The target is thioredoxin from Fusobacterium.

Target sequence: MSGVIHLNESSFSEDLLQNHEKVLINFWAEWCGPCKFVNHILEELAQEENLIICLINVDKNPKLMQKFQIETIPNVLLYSHGKLIEQVKKLDKLIMKEEIRKKILA

Starting nanobody, numbered sequentially along the chain: QVQLVESGGGSVQAGGSLRLSCVASGDTFSISNMGWFRQAPGKEREGVAALYTGSSHAYYADSVKGRFTVSLDNAKNTVYLQMNSLKPEDTALYYCAALFDPDYVSLRPEDYDYWGQGTQVTVSA

Backbone model:
């Protein structure tokens, strides 16, 4: 199953992370241009690969930001069967999509 | 090759206001974030507020939201921190810092490239 979900504090559950093979979470804000570029790339990946993309707006979801200990944005977390396997903070725009694809397929 | 000079610190009673200034000089063109940080005695340096220059958007630590405001005067290469409703727990050495990475936004001190010397703010009960 693949798709893009805009999560908030009322719709988030640990079951989402545990019940899917691959979940990517990106923390973002409306005013953050580089965050929106990452969202676009992840949306493209969701159309091409079997994964769930969760987008969390940090301005609207401070408790989720605290729960995941997010101090920078964009911030991409890769989960596999409920387990965090990768956190990507520094993203090279020129190769970002293929670097994330490699991590998904690894 | 950036120098940052803070000014405007001082002593004030709780509930009062101060405005800090940070003048940037040198190779300022590529600065992507201008941040304010503080360090209280015996504590680690923490992010207070910053400006993301790409969208001119100010962002804040939760502890200062609604009380502190960041603004920029491009003509003077100066970023300001307006501090209102000051509390004793705001007492700290305040630093201005610059981050040159346009690809993300941060209030973490370890991400910032250039630092000023700091200006002391003391808030008495």
């Amino acid at each position: 199953m693949s798709g893009v979900i805009h999560l908030n504090e009322s719709s988030f559950s640990e079951d989402l992370l545990q019940n899917h093979e691959k979940v990517l979470i990106n923390f973002w804000a409306e005013w953050c241009g580089p965050c929106k570029f990452v969202n676009h790339i992840l949306e493209e990946l969701a159309q091409e690969e079997n994964l769930i993309i969760c987008l969390i707006n940090v301005d609207k979801n401070p408790k989720l930001m605290q729960k995941f200990q997010i101090e920078t944005i964009p911030n991409v977390l890769l989960y596999s069967h409920g387990k965090l396997i990768e956190q990507v903070k520094k993203l090279d725009k020129l190769i970002m999509k293929e670097e994330i694809r490699k991590k998904i397929l690894a | 090759q950036v120098q940052l000079v803070e000014s405007g610190g001082g002593s004030v009673q709780a509930g009062g206001s101060l405005r800090l200034s940070c003048v940037a000089s040198g190779d300022t063109f590529s600065i992507s974030n201008m941040g304010w940080f503080r360090q209280a005695p015996g504590k680690e340096r923490e992010g207070v507020a910053a400006l993301y220059t790409g969208s001119s958007h100010a962002y804040y630590a939760d502890s200062v939201k609604g009380r502190f405001t960041v603004s920029l005067d491009n003509a003077k290469n100066t970023v300001y921190l307006q501090m209102n409703s000051l509390k004793p727990e705001d007492t700290a050495l305040y630093y201005c810092a610059a981050l040159f990475d346009p690809d993300y936004v941060s209030l973490r001190p370890e991400d910032y490239d250039y630092w000023g010397q700091g200006t002391q703010v003391t808030v008495s009960a």

All structures and binding outcomes here are computed predictions, with no experimental measurements behind them.

## Mutant 1: Y104L

Y104L, in the nanobody's CDR3, ranks higher than the starting design. The tyrosine lies against target T72 and K90, whereas the smaller leucine keeps only T72. Elsewhere, binder S55 gains contact with target W31. A compact aliphatic side chain appears to be enough here, and removing the ring may let the loops settle differently. This mutant becomes the parent, the design on which the next substitutions are made.

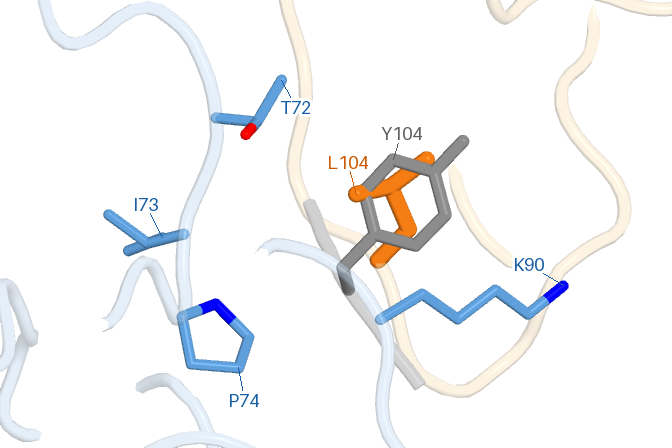
Y104L near target T72, I73, P74 and K90, with the old side chain in gray, the new one in orange and target residues in blue. Dashes in these pictures mark polar contacts in a single prediction; the text counts only contacts that most of the models share.

## Mutant 2: F100L + L107I

Computed binding goes down with F100L + L107I, both in CDR3. Position 100 has no consistent contact with the target as either residue. Binder L107 only grazes target E71, while I107 forms a main-chain hydrogen bond with it. The added bond does not explain the decline, and either substitution could be responsible. The parent is unchanged.

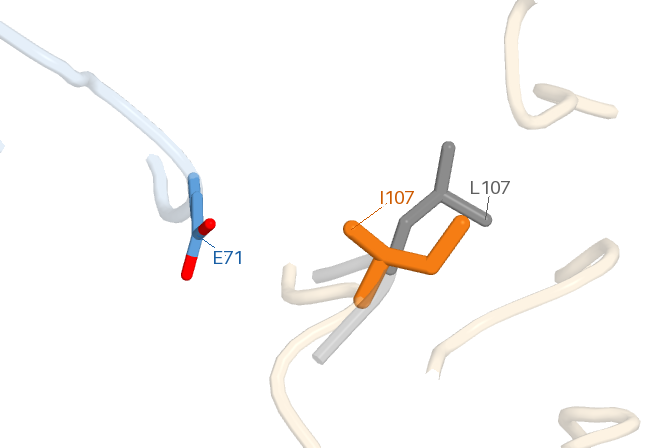
L107I beside target E71.

## Mutant 3: L107I

On its own, L107I ranks far lower than the parent. The light touch of leucine on target E71 gives way to a complex that cannot be modelled reliably. Isoleucine branches next to the backbone, which may restrict the loop in this setting. Since the previous pair fares less badly, the effect of I107 seems to depend on the rest of the sequence. Leucine stays.

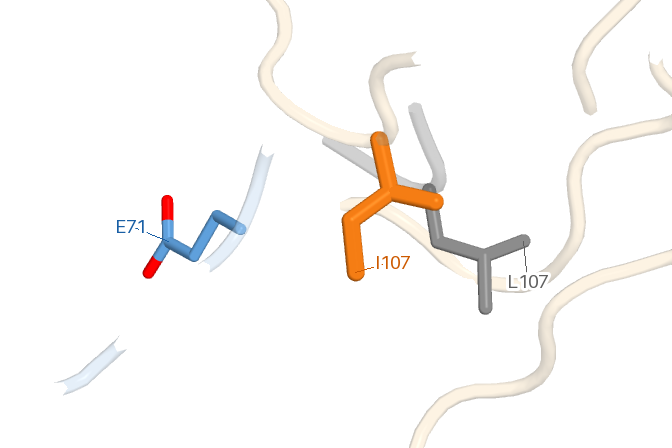
The single substitution L107I, shown with target E71.

## Mutant 4: Y52W + R108L

The calculation strongly disfavors Y52W + R108L. In the parent, Y52 of CDR2 rests against target W31, and R108 of CDR3 lies along target E71 and T72, close to the like charge of target K89. Leucine would remove that repulsion, but also a long, positive side chain beside an acidic residue. The mutant has no dependable docked structure, and the blame cannot be divided. Neither substitution is kept.

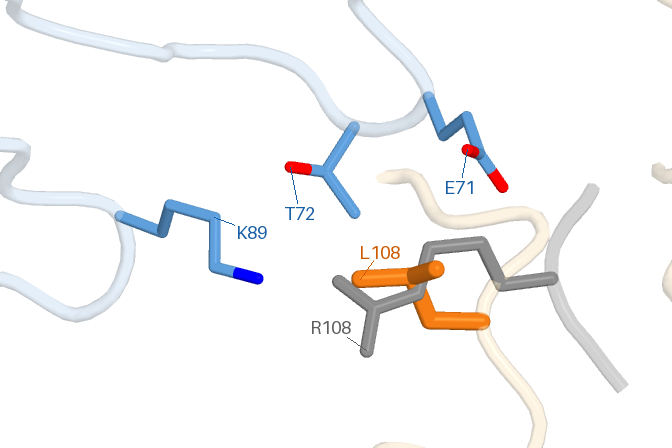
R108L with target E71, T72 and K89.

## Mutant 5: H57K + Y59I

H57K + Y59I, in CDR2, outperforms the parent in silico by a wide margin. K57 keeps the histidine's contact with target W31 but not its hydrogen bond. Where Y59 touches only W31, I59 reaches target W31, M65 and I73, a hydrophobic group well suited to a branched aliphatic side chain.

The wider interface shifts too. Binder Y52 picks up target P34, and framework residue D62 meets target Q66 and hydrogen bonds to it. Binder S55 loses its hydrogen bond to the W31 backbone, and binder S106 leaves target T72. Better nonpolar packing plausibly outweighs the lost bonds, though this mutant cannot separate the two substitutions. Both pass into the new parent.

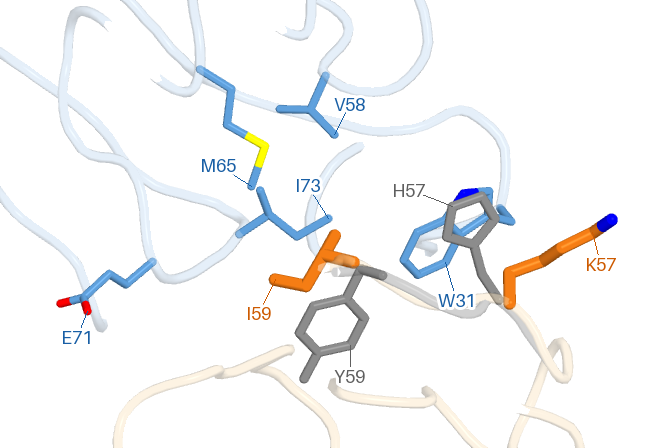
Y59I and H57K among target W31, V58, M65, E71 and I73, with the old binder laid onto the new pose.

## Mutant 6: S55A

S55A is computed to be highly unfavorable. The parent's serine, in CDR2, sits against target W31, and with alanine no reliable binding mode emerges. Only a hydroxyl is removed, and its hydrogen bond to W31 is already gone in this parent, so the contacts do not account for the size of the effect. The hydroxyl may help shape the loop. Serine is retained.

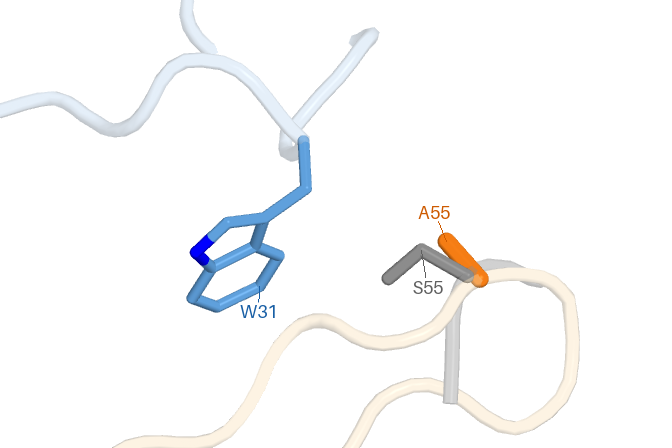
S55A next to target W31, with the mutant laid onto the parent's pose.

## Mutant 7: D101S + L107P

With D101S + L107P, computed binding drops sharply. In the current parent, binder D101 forms a salt bridge with target K90, and binder L107 both contacts target E71 and hydrogen bonds to it through the main chain. Serine has no charge to offer, while proline lacks an amide hydrogen and constrains the backbone. Either could explain why the mutant cannot be placed with confidence, and it is set aside.

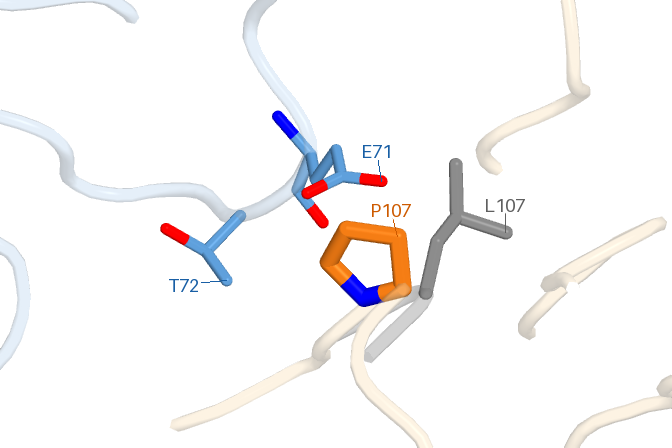
L107P near target E71 and T72, with the mutant superimposed on the parent's pose.

## Mutant 8: Y52L + D111T

Y52L + D111T underperforms the parent severely in silico. Binder Y52 spans target W31 and P34, two ring-shaped side chains that suit an aromatic partner, while D111 in CDR3 only brushes target T72. The mutant yields no trustworthy complex. Loss of the aromatic face is the more obvious suspect, but the aspartate could also support CDR3. The parent carries on.

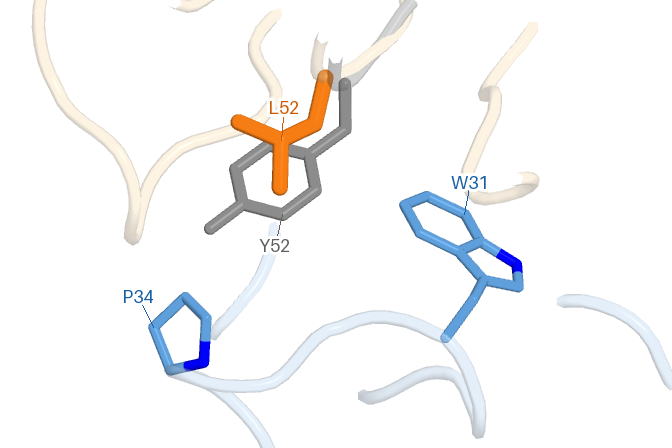
Y52L with target W31 and P34, the mutant overlaid on the parent's pose.

## Mutant 9: P102H + R108Y

The CDR3 pair P102H + R108Y ranks much lower. Binder P102 has only marginal contact with target P34, though its rigid ring may help organize the loop. Tyrosine at 108 replaces the flexible, charged arginine along target E71 and T72 with a stiff, neutral ring. The predicted placement is too uncertain to show which change matters, and both are dropped.

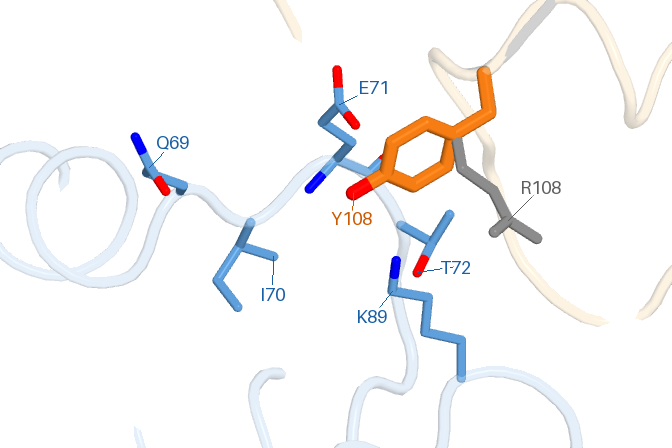
R108Y near target Q69, I70, E71, T72 and K89, with the mutant laid onto the parent's pose.

## Mutant 10: V105M + R108T

Computed binding falls steeply for V105M + R108T. Binder V105 nestles against target W31 and I73 and shares a main-chain hydrogen bond with I73. A longer methionine could crowd that site and pull the backbones apart, while threonine at 108 lacks the arginine's reach along target E71 and T72. No convincing complex is obtained, so the parent stands. Each replacement of R108 so far has come with a second substitution, which leaves the arginine's own importance unproven.

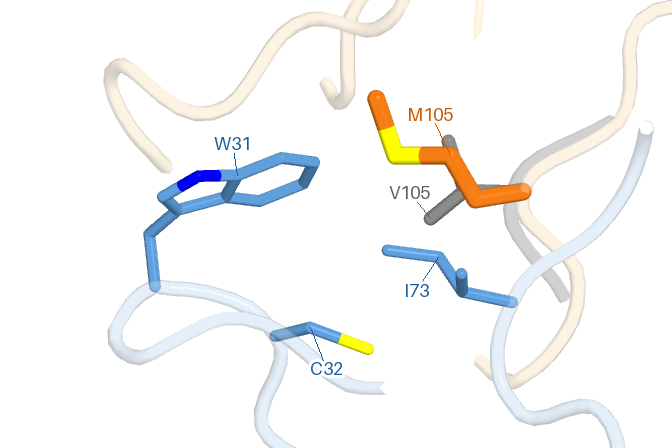
V105M beside target W31, C32 and I73, with the mutant placed on the parent's pose.

## Mutant 11: S55V + K57V + I59W

S55V + K57V + I59W, all in CDR2, is heavily disfavored by the calculation. V55 makes only glancing contact with target W31, less than the serine does, while V57 still rests against it. W59 keeps the isoleucine's partners, target W31, M65 and I73, and adds V58, E71 and T72. Touching more residues does not guarantee a better fit: the indole may be too bulky, or the valines may disturb the loop. None is carried forward.

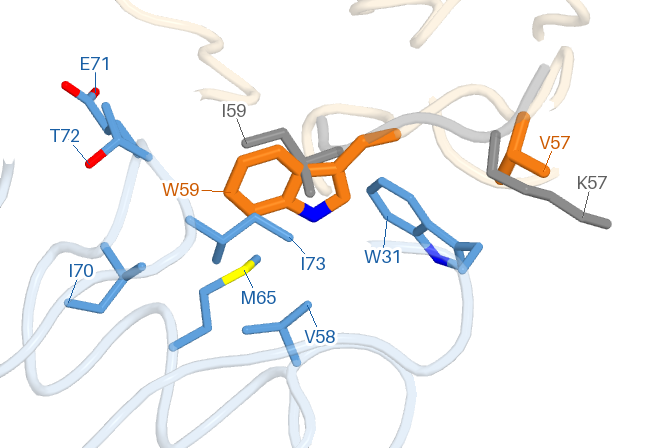
I59W and K57V with target W31, V58, M65, I70, E71, T72 and I73.

## Mutant 12: T28I

T28I ranks about level with the parent. This CDR1 position makes no persistent target contact as threonine or isoleucine, so the extra hydrophobic surface apparently has nothing on the target to bury against. The parent keeps threonine.

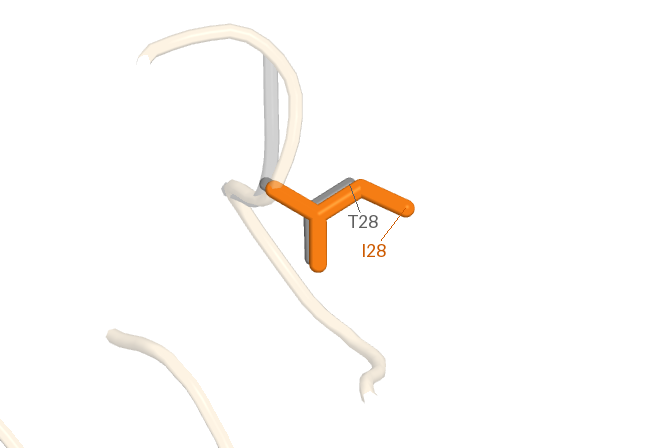
T28I, with no target residue close enough to be drawn.

## Mutant 13: A58S + D103W

A58S + D103W is computed to be very unfavorable. A58, in CDR2, is only just in touch with target W31, whereas D103, in CDR3, lies against target K93 and forms a salt bridge with it. Tryptophan removes that charge pairing and adds considerable bulk. This is a plausible cause, but the mutant has no reliable pose and A58S is not tested separately. Both are discarded.

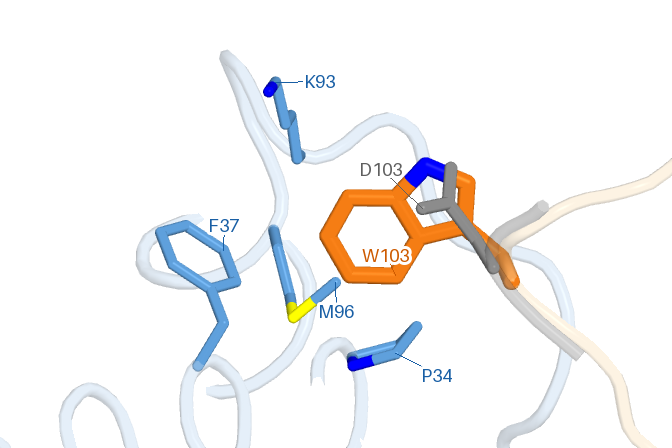
D103W near target P34, F37, K93 and M96.

## Mutant 14: L107N

L107N sends computed binding far down. The leucine contacts target E71 and makes a main-chain hydrogen bond to it, while the asparagine mutant cannot be docked with any certainty. Asparagine could in principle make the same backbone bond, so the side chain evidently matters, perhaps because a suitably shaped nonpolar group holds this stretch of CDR3 in position. The parent is retained.

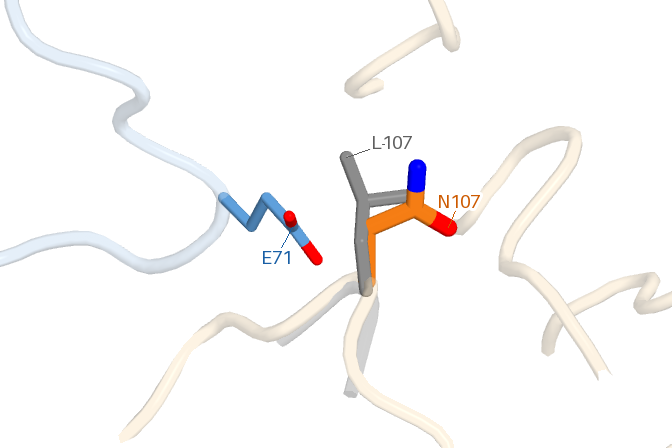
L107N beside target E71.

## Mutant 15: F29S + G54A + L107I

The calculation favors F29S + G54A + L107I over the parent. Neither position 29 in CDR1 nor position 54 in CDR2 has lasting target contact before or after, and I107 preserves the leucine's contact and main-chain hydrogen bond with target E71. Binder R108 is no longer close to the like charge of target K89, and binder D103 loses its packing against target K93 but keeps the salt bridge.

Reduced repulsion or a change in loop shape could contribute, but no single substitution can be credited. L107I, so costly in mutant 3, is accommodated in this different background. All three enter the new parent.

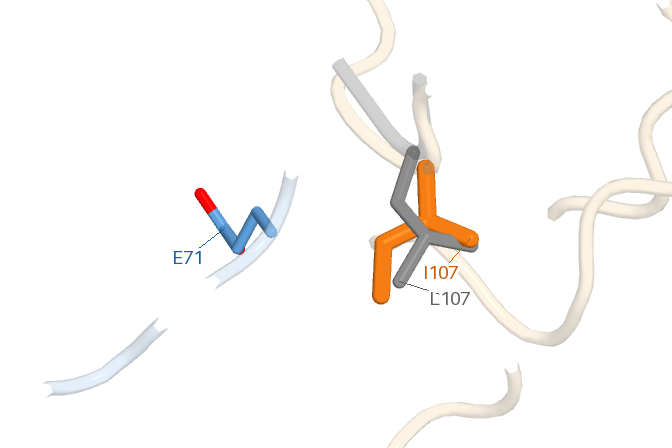
L107I alongside target E71.

## Mutant 16: I59Y

I59Y, which restores the starting residue, ranks far below the parent. The tyrosine keeps target M65 and hydrogen bonds to the backbone of target I70, but loses the isoleucine's contacts with target W31 and I73. Binder S55 also comes off W31, while binder S106 regains target T72. This single change shows that position 59 matters in its own right. Together with the tryptophan of mutant 11, it suggests that the site suits a compact hydrophobic group better than a large ring. Isoleucine stays.

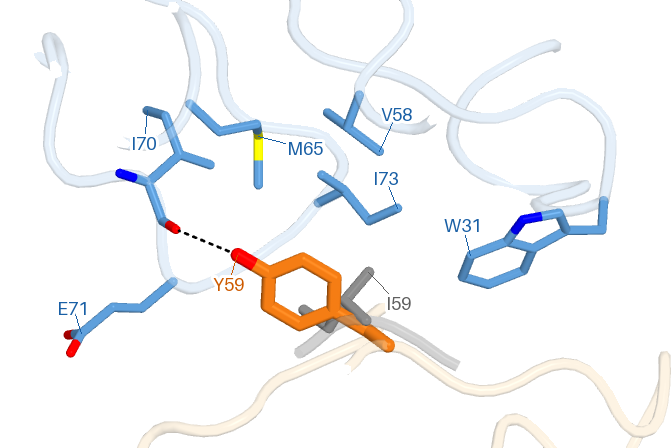
I59Y among target W31, V58, M65, I70, E71 and I73.

## Mutant 17: Y52W

Y52W leaves computed binding essentially unchanged. Tryptophan covers target W31 and P34 just as tyrosine does, although binder S55 loses contact with W31 and binder R108 again approaches target K89. Either aromatic ring seems to serve. That shifts suspicion in mutant 4 toward R108L, with the caveat that the parent there is different. The substitution is not adopted.

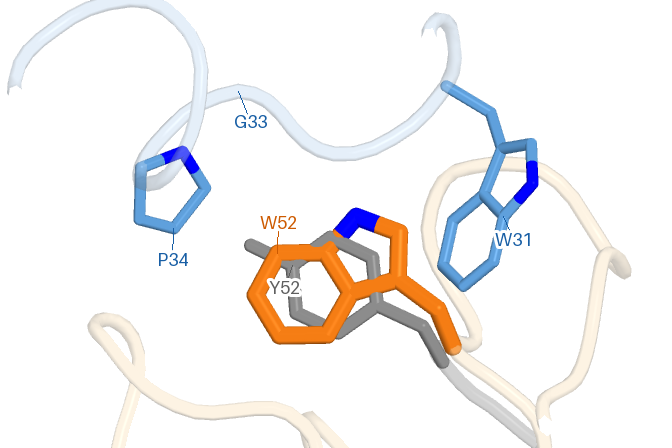
Y52W with target W31, G33 and P34.

## What the predictions favor

The best design is mutant 15, which carries F29S + G54A + H57K + Y59I + Y104L + L107I. It ranks far higher than the starting nanobody, and its interface is modelled with confidence.

Final sequence: QVQLVESGGGSVQAGGSLRLSCVASGDTSSISNMGWFRQAPGKEREGVAALYTASSKAIYADSVKGRFTVSLDNAKNTVYLQMNSLKPEDTALYYCAALFDPDLVSIRPEDYDYWGQGTQVTVSA

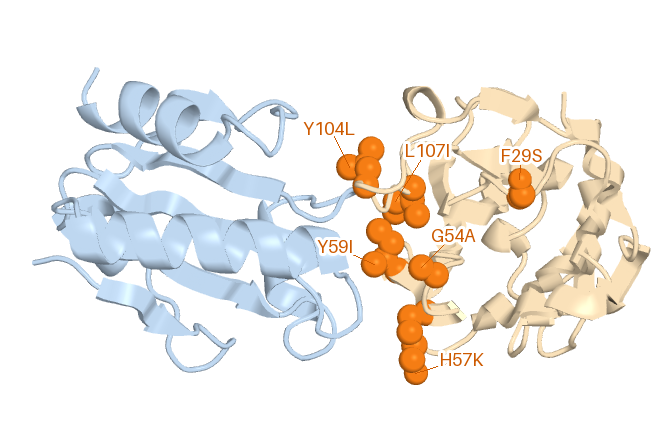
The whole final complex, with the target in pale blue, the binder in pale orange and side chains that differ from the start as orange spheres.

The predictions favor a binder that surrounds target W31, here using Y52, S55, K57, I59 and V105. The best-supported choices are isoleucine at 59, bridging target W31, M65 and I73, and serine rather than alanine at 55. Tyrosine or tryptophan serves at 52, over target W31 and P34.

Along target E71 to I73, the favored CDR3 has aliphatic side chains: leucine rather than tyrosine at 104, valine at 105, and leucine or isoleucine at 107, depending on the background. Positions 105 and 107 also supply main-chain hydrogen bonds to target I73 and E71. Polar contacts complete the interface, with binder D101 and D103 pairing with target K90 and K93, D62 bonding to target Q66, and R108 lying along target E71 and T72. D101, D103, V105 and R108 look worth keeping, though they are only ever replaced in combination with other changes, and D62 is untested.

The calculations argue against large aromatics at 59, asparagine and probably proline at 107, and removing the acidic partners of the target's lysines. They also caution against judging a substitution by added contacts alone, or assuming that its effect in one parent will hold in another.